# A nanobody against a Paenibacillus thioredoxin

The target, a thiol-disulfide isomerase-like thioredoxin from Paenibacillus (possibly one domain of it): MSVVELTSIEEIDSFIEINPLSMLYVSQEDCNVCHAIYPKLKTMLKLYPKLALARVNASQVEEITGRFLIFSVPTILIFLDGREYLREGRFVQFEQLKKQLQLLSDEV

The starting nanobody: QVQLVESGGGLVRTGGSLRLSCAASGSGYTIRLAKWYRQAPGLQREWIATISRRGKAVYASSVEGRFTGSRENEETVYLYLNNLEPEDTAVYYCEVFLAGDRPSYWGQGTQVTVSS

Computed backbone of the complex, before any changes:
Amino acid sequence: MSVVELTSIEEIDSFIEINPLSMLYVSQEDCNVCHAIYPKLKTMLKLYPKLALARVNASQVEEITGRFLIFSVPTILIFLDGREYLREGRFVQFEQLKKQLQLLSDEV
Amino acid sequence: QVQLVESGGGLVRTGGSLRLSCAASGSGYTIRLAKWYRQAPGLQREWIATISRRGKAVYASSVEGRFTGSRENEETVYLYLNNLEPEDTAVYYCEVFLAGDRPSYWGQGTQVTVSS
Repeated sequence: MSVVELTSIEEIDSFIEINPLSMLYVSQEDCNVCHAIYPKLKTMLKLYPKLALARVNASQVEEITGRFLIFSVPTILIFLDGREYLREGRFVQFEQLKKQLQLLSDEV
Repeated sequence: QVQLVESGGGLVRTGGSLRLSCAASGSGYTIRLAKWYRQAPGLQREWIATISRRGKAVYASSVEGRFTGSRENEETVYLYLNNLEPEDTAVYYCEVFLAGDRPSYWGQGTQVTVSS
């Protein structure tokens, strides 16, 4: 499974608009927690084939802070039909996330 | 012009029940999905339930088995609170996602108080 890397606000906005159910994983290279969490997310997301996943490097796309009010990494954003449905920080509640992704998959 | 109204809160004894409702005012609006949250004094707002367009619901572990979400129609969603405990005391909020290309809408909240 290839992972989409988004490198501009325009790409991010287009990704959210095109995909009915999507996740942005916002990270940066000097983030050990980001590196630990991402493999768990990738594995979990195999259960939800309707969800599109993309990565964003916050150091490369500095405008993301203002666009989505992101002040720390990692940040996980889930969008439903272009609208932010939920966000999680470094302490991801995987059980709750799975419950919500199961329900959202029926909406798309 | 869309106004979201929560209602049904109140004072209830431990073990009691309440029905909260969340309605979108303004004719023709369809609630695609509704989320319920609560915020106890001094605590962060907590997600507790999501009810889908088709009436399916998922719940946070803290309320699963006691709370039930349902839809009355395209414009109104309910949250049934059963076997209430003092720890359920909070302001309850709904956030709705309407059909079409619109932002989500939040209500002003409804107070639930559970006495021992």

The site combines a strand region, including the target's Leu80, Arg83 and Tyr85, with a helix running from Gln96 to Glu107. The nanobody's CDR1 and CDR3 mainly face the strands, while CDR2 and nearby framework residues face the helix. Numbering is sequential along each chain, with no antibody scheme applied. All structures and binding outcomes here are computed predictions, not measurements.

## CDR3 and CDR2 across the site

Step 1 makes R54K+F97W+S104D, and the predicted effect is positive. In CDR3, Phe97 rests on the target's Arg83 and Tyr85; the larger Trp97 also reaches Leu80 and Glu84. In CDR2, Lys54 hydrogen-bonds to the backbone of the target's Asp106, which Arg54 only grazes. The binder's Asp104 makes little contact here. Broader packing plausibly helps, though no single change is isolated. This design becomes the current lead.

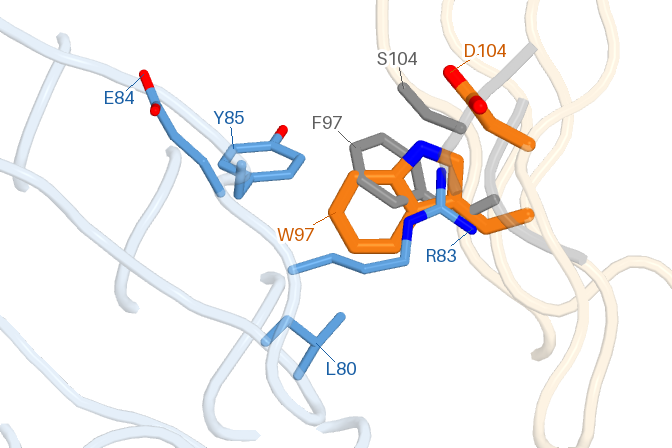
F97W and S104D near the target's Leu80, Arg83, Glu84 and Tyr85, with old side chains gray, new ones orange and target residues blue. Throughout, dashed lines are the polar contacts of just the one model drawn; the text counts only contacts that most of the models share.

Step 2, S52K+Y59H, scores far below the current lead. The binder's Ser52 hydrogen-bonds to the target's Glu107; Lys52 keeps the packing but loses that bond, and neighbouring Lys54 loses its own. The backbone bond from binder position 59 shifts from the target's Gln96 to Lys99. A long side chain may fit poorly at 52, even beside an opposite charge.

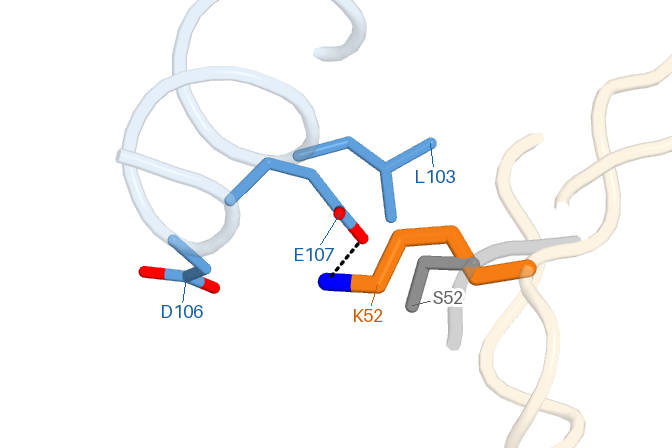
S52K beside the target's Leu103, Asp106 and Glu107.

In step 3, R32H+S52Y ranks far worse, and no reliable binding arrangement emerges. The changes remove CDR1 Arg32, which forms a salt bridge with the target's Asp81 and bonds to the Glu107 backbone, along with the small Ser52. Histidine's shorter reach or tyrosine's bulk could be responsible.

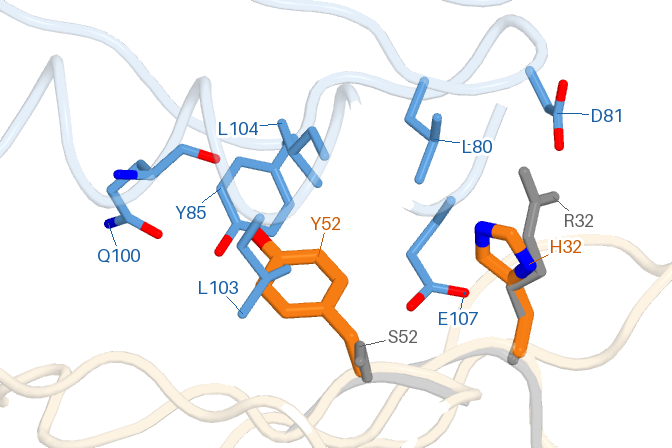
S52Y and R32H, with the variant laid onto the earlier pose, near the target's Leu80, Asp81, Leu103 and Glu107.

Step 4 tries K56R+W97M+P103D, which is expected to reduce affinity. The binder's Arg56 keeps the salt bridge to the target's Asp106 and adds packing, while the new Asp103 hardly meets the target. Met97, however, loses Trp97's contacts with the target's Glu84 and Tyr85, suggesting that a flexible chain covers this strand less well than a broad ring.

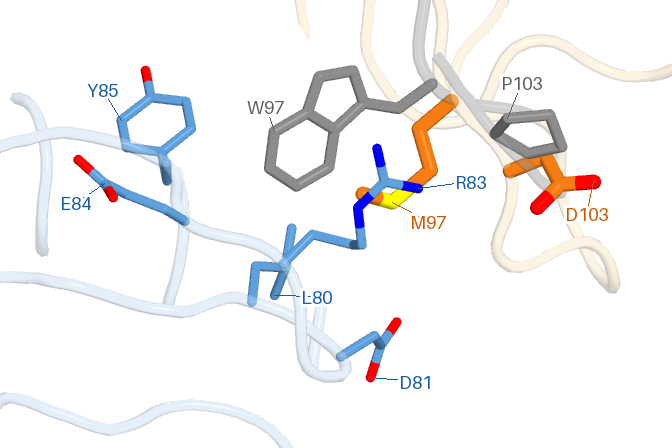
W97M and P103D near the target's Leu80, Arg83, Glu84 and Tyr85.

## CDR1 and the strand around Tyr85

For step 5, R32F+W97F, the predicted effect is strongly negative. The binder's Phe32 lies against the target's Leu80 and Tyr85 but cannot replace arginine's polar bonds, and Phe97 gives up Leu80 and Glu84. The binder shifts, and its Thr50 loses hold of Tyr85. New contacts with the helix apparently do not compensate.

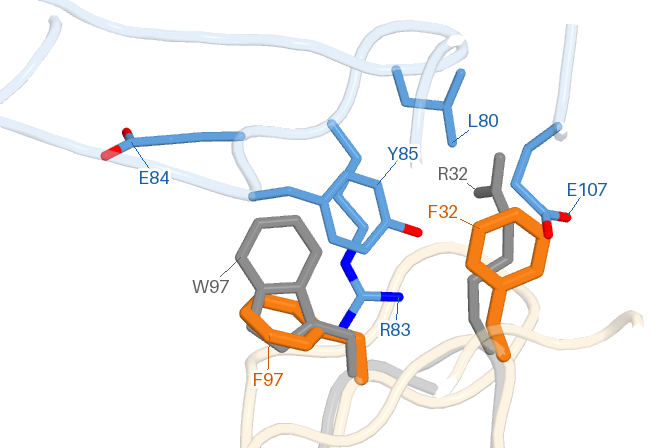
W97F and R32F, with the old binder laid onto the new pose, near the target's Leu80, Arg83, Tyr85 and Glu107.

Step 6, K35W+K56H, also scores far below the current lead. The binder's Lys35 both packs against the target's Tyr85 and hydrogen-bonds to its backbone, whereas Trp35 only packs. His56 loses the salt bridge to the target's Asp106. Two polar links disappear together, so their costs cannot be separated.

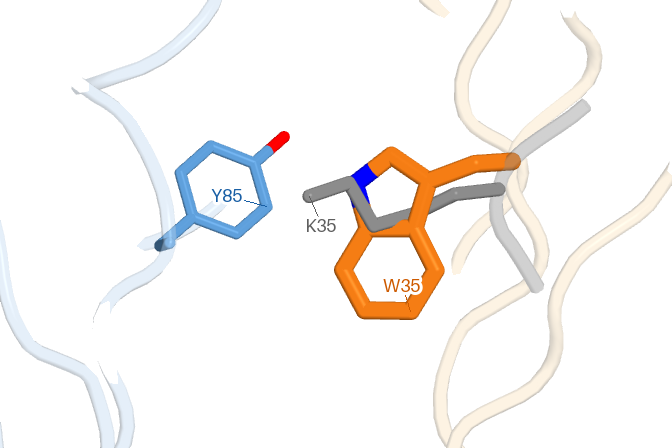
K35W beside the target's Tyr85.

Step 7 introduces L33V+K35R and is expected to reduce affinity sharply. Both new CDR1 residues keep their predecessors' contacts with the target's Tyr85, including the backbone bond from position 35. Yet the binder's Thr50 loses its packing and hydrogen bond to that tyrosine. Even conservative changes may disturb the fit of a neighbour.

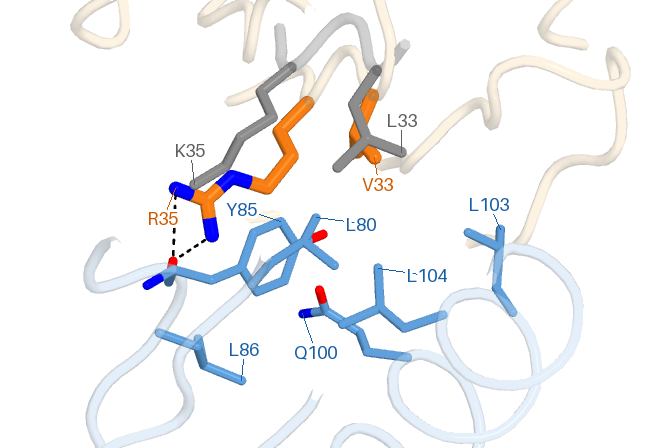
L33V and K35R near the target's Leu80, Tyr85 and Leu86.

With K35Y+R53S+V58I, step 8 ranks worse. The binder's Ser53 gains hydrogen bonds to the target's Glu107, and Ile58 touches the same helix residues as valine. Tyr35 drops the bond to the target's Tyr85 backbone, however, and Thr50 again lets go. All three replacements of Lys35 weaken Thr50's contact with Tyr85, hinting that lysine's slender shape suits this cluster.

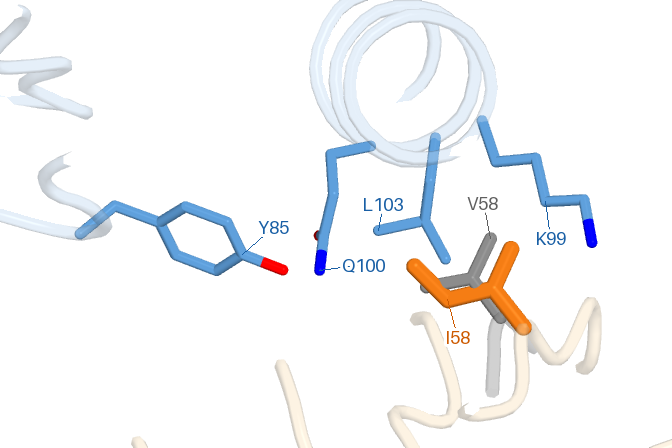
V58I among the target's Tyr85, Lys99, Gln100 and Leu103.

## CDR2 at the helix, CDR3 at Arg83

Step 9, K56S+P103D, is expected to enhance affinity. Ser56 gives up the salt bridge to the target's Asp106, but CDR3 gains contacts: the binder's Asp103 and Asp101 bond to the target's Arg83 through their backbones, and Arg102 pairs with the target's Glu17. Thr50 also picks up the target's Leu103. Removing a rigid proline may let the loop settle, although P103D makes no such bond in step 4, so context seems to matter. Both changes are carried into the current lead.

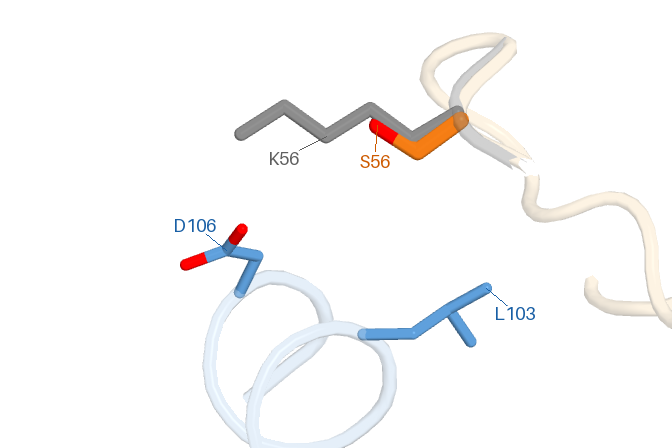
K56S near the target's Leu103 and Asp106.

Step 10 makes T50K+W97L and ranks far worse, with no dependable model of the complex. The binder's Thr50 sits between the target's Tyr85 and Leu103, where a long, charged lysine probably fits badly. Leu97 also offers the strand less surface than tryptophan.

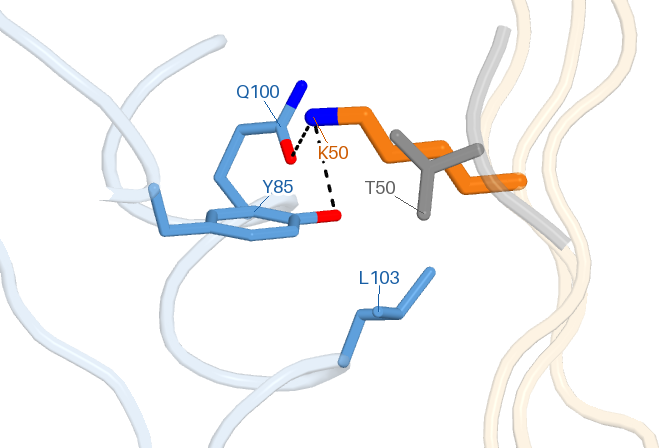
T50K among the target's Tyr85, Gln100 and Leu103.

The predicted effect of step 11, A57I+V58F+W97E, is strongly negative. The binder's Ile57 finds no lasting partner, while Phe58 reaches more of the target, including Tyr85, Leu86 and Leu104. Glu97 forms a salt bridge with the target's Arg83 but abandons the rest of tryptophan's patch. The binder shifts and Lys35 loses its backbone bond, so the new contacts may come at the expense of the overall fit.

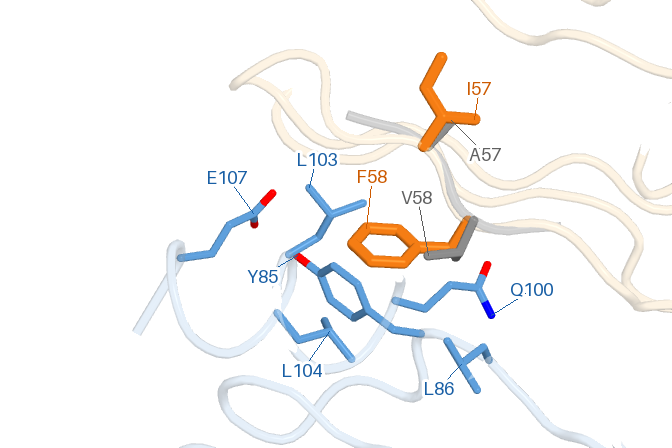
V58F and A57I, with the old binder laid onto the new pose, near the target's Tyr85, Leu86, Leu103 and Leu104.

Step 12, S56K+A99L+D103P, scores below the current lead. It reverses step 9 and adds a leucine that makes no steady contact. The salt bridge to the target's Asp106 returns, while step 9's added bonds to the target's Arg83 and Glu17 vanish. This suggests the CDR3 network is worth more than that bridge.

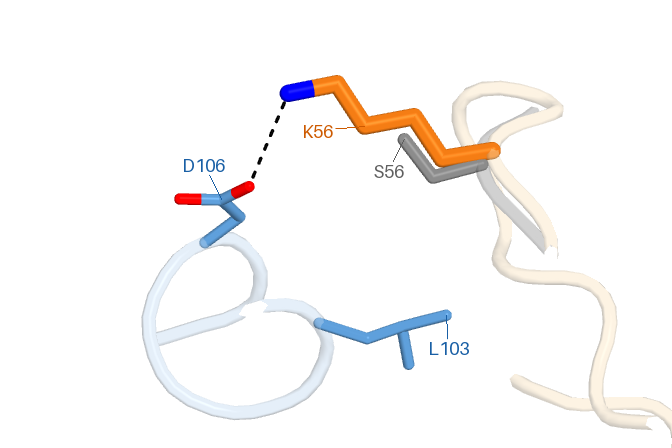
S56K near the target's Leu103 and Asp106.

## Where strand and helix meet

In step 13, R32Y+T50I+D103G is expected to reduce affinity greatly. The binder's Tyr32 hydrogen-bonds to the target's Asp81 but loses the charge pairing and the links to Leu80 and Glu107. Ile50, lacking threonine's hydroxyl, leaves the target's Tyr85 and packs only on the helix. Gly103 keeps the backbone bond to the target's Arg83, so that bond does not require aspartate.

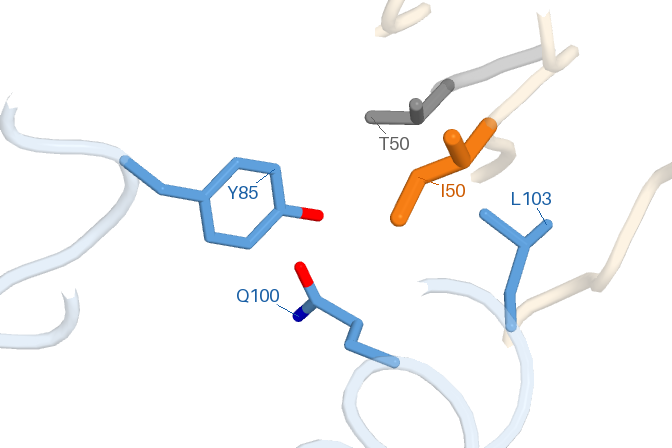
T50I among the target's Tyr85, Gln100 and Leu103.

Step 14, S52R+A57I+D104N, ranks far worse and yields no trustworthy pose. In the current lead, the binder's Asp104 forms a salt bridge with the target's Arg83, which neutral asparagine cannot do. Arg52 is also another large replacement for serine, and crowding against the helix is plausible.

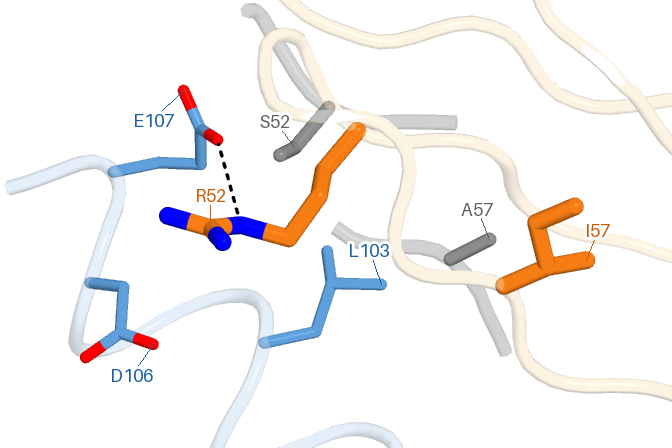
S52R and A57I near the target's Leu103, Asp106 and Glu107.

For step 15, R32L+T50I, the predicted effect is again strongly negative, and the binder cannot be placed with confidence. Neither nonpolar side chain can supply the original bonds to the target's Asp81, Glu107 or Tyr85, a likely reason.

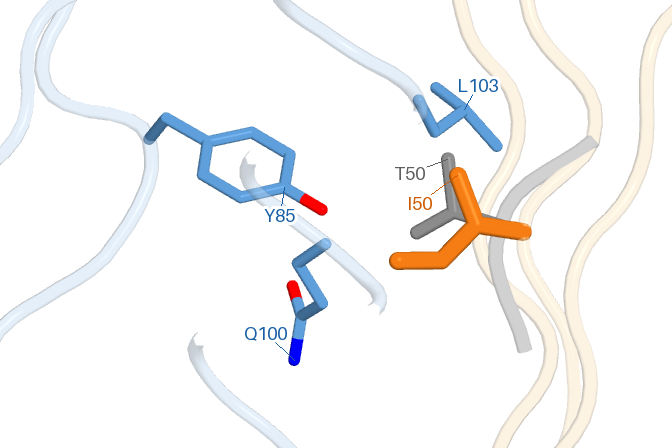
T50I beside the target's Tyr85, Gln100 and Leu103.

Step 16, T50Y+V58L+D104Q, scores far below the current lead, with its pose unresolved. It enlarges two binder residues that pack against the target's Leu103 and removes the charge facing Arg83. Crowding, the lost charge or both could explain this.

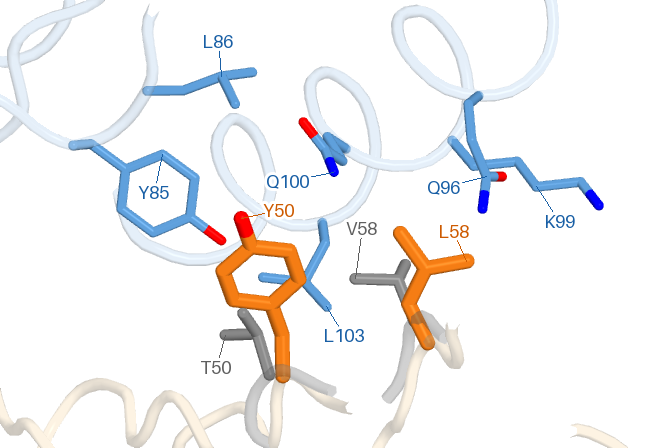
T50Y and V58L near the target's Tyr85, Lys99, Gln100 and Leu103.

## What the target wants

The best design overall comes from step 9 and carries R54K+K56S+F97W+P103D+S104D. It ranks far better than the start, with moderate confidence in its predicted interface.

Its sequence: QVQLVESGGGLVRTGGSLRLSCAASGSGYTIRLAKWYRQAPGLQREWIATISRKGSAVYASSVEGRFTGSRENEETVYLYLNNLEPEDTAVYYCEVWLAGDRDDYWGQGTQVTVSS

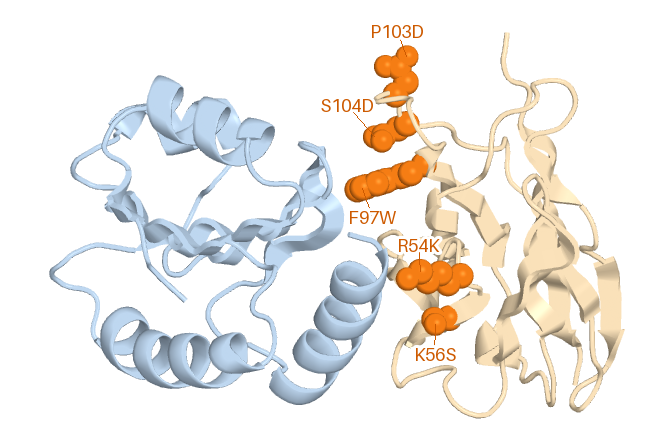
The whole final complex, with the target pale blue, the binder pale orange and side chains that differ from the start as orange spheres.

Because the changes come in groups, preferences at single positions are inferences. Along the strands, the predictions favor a broad aromatic side chain, the binder's Trp97, covering the target's Leu80 and Arg83 through Tyr85. Around that tyrosine they favor the binder's Leu33 for packing, Lys35 for a backbone bond and Thr50 for its small size and hydroxyl. The binder's Arg32 supplies the reach and positive charge to link the target's Asp81 and Glu107.

Against the helix, the predictions favor compact binder residues, Ser52 and Val58, with Lys54 bonding to the target's backbone; a salt bridge from position 56 appears dispensable. In CDR3 they favor an acidic residue at 104 and a backbone free to bond with the target's Arg83, with aspartate preferred to proline at 103 when paired with Ser56. They disfavor bulk at binder positions 50 and 52, uncharged replacements for Arg32, smaller side chains at 97, and changes that loosen the cluster around the target's Tyr85.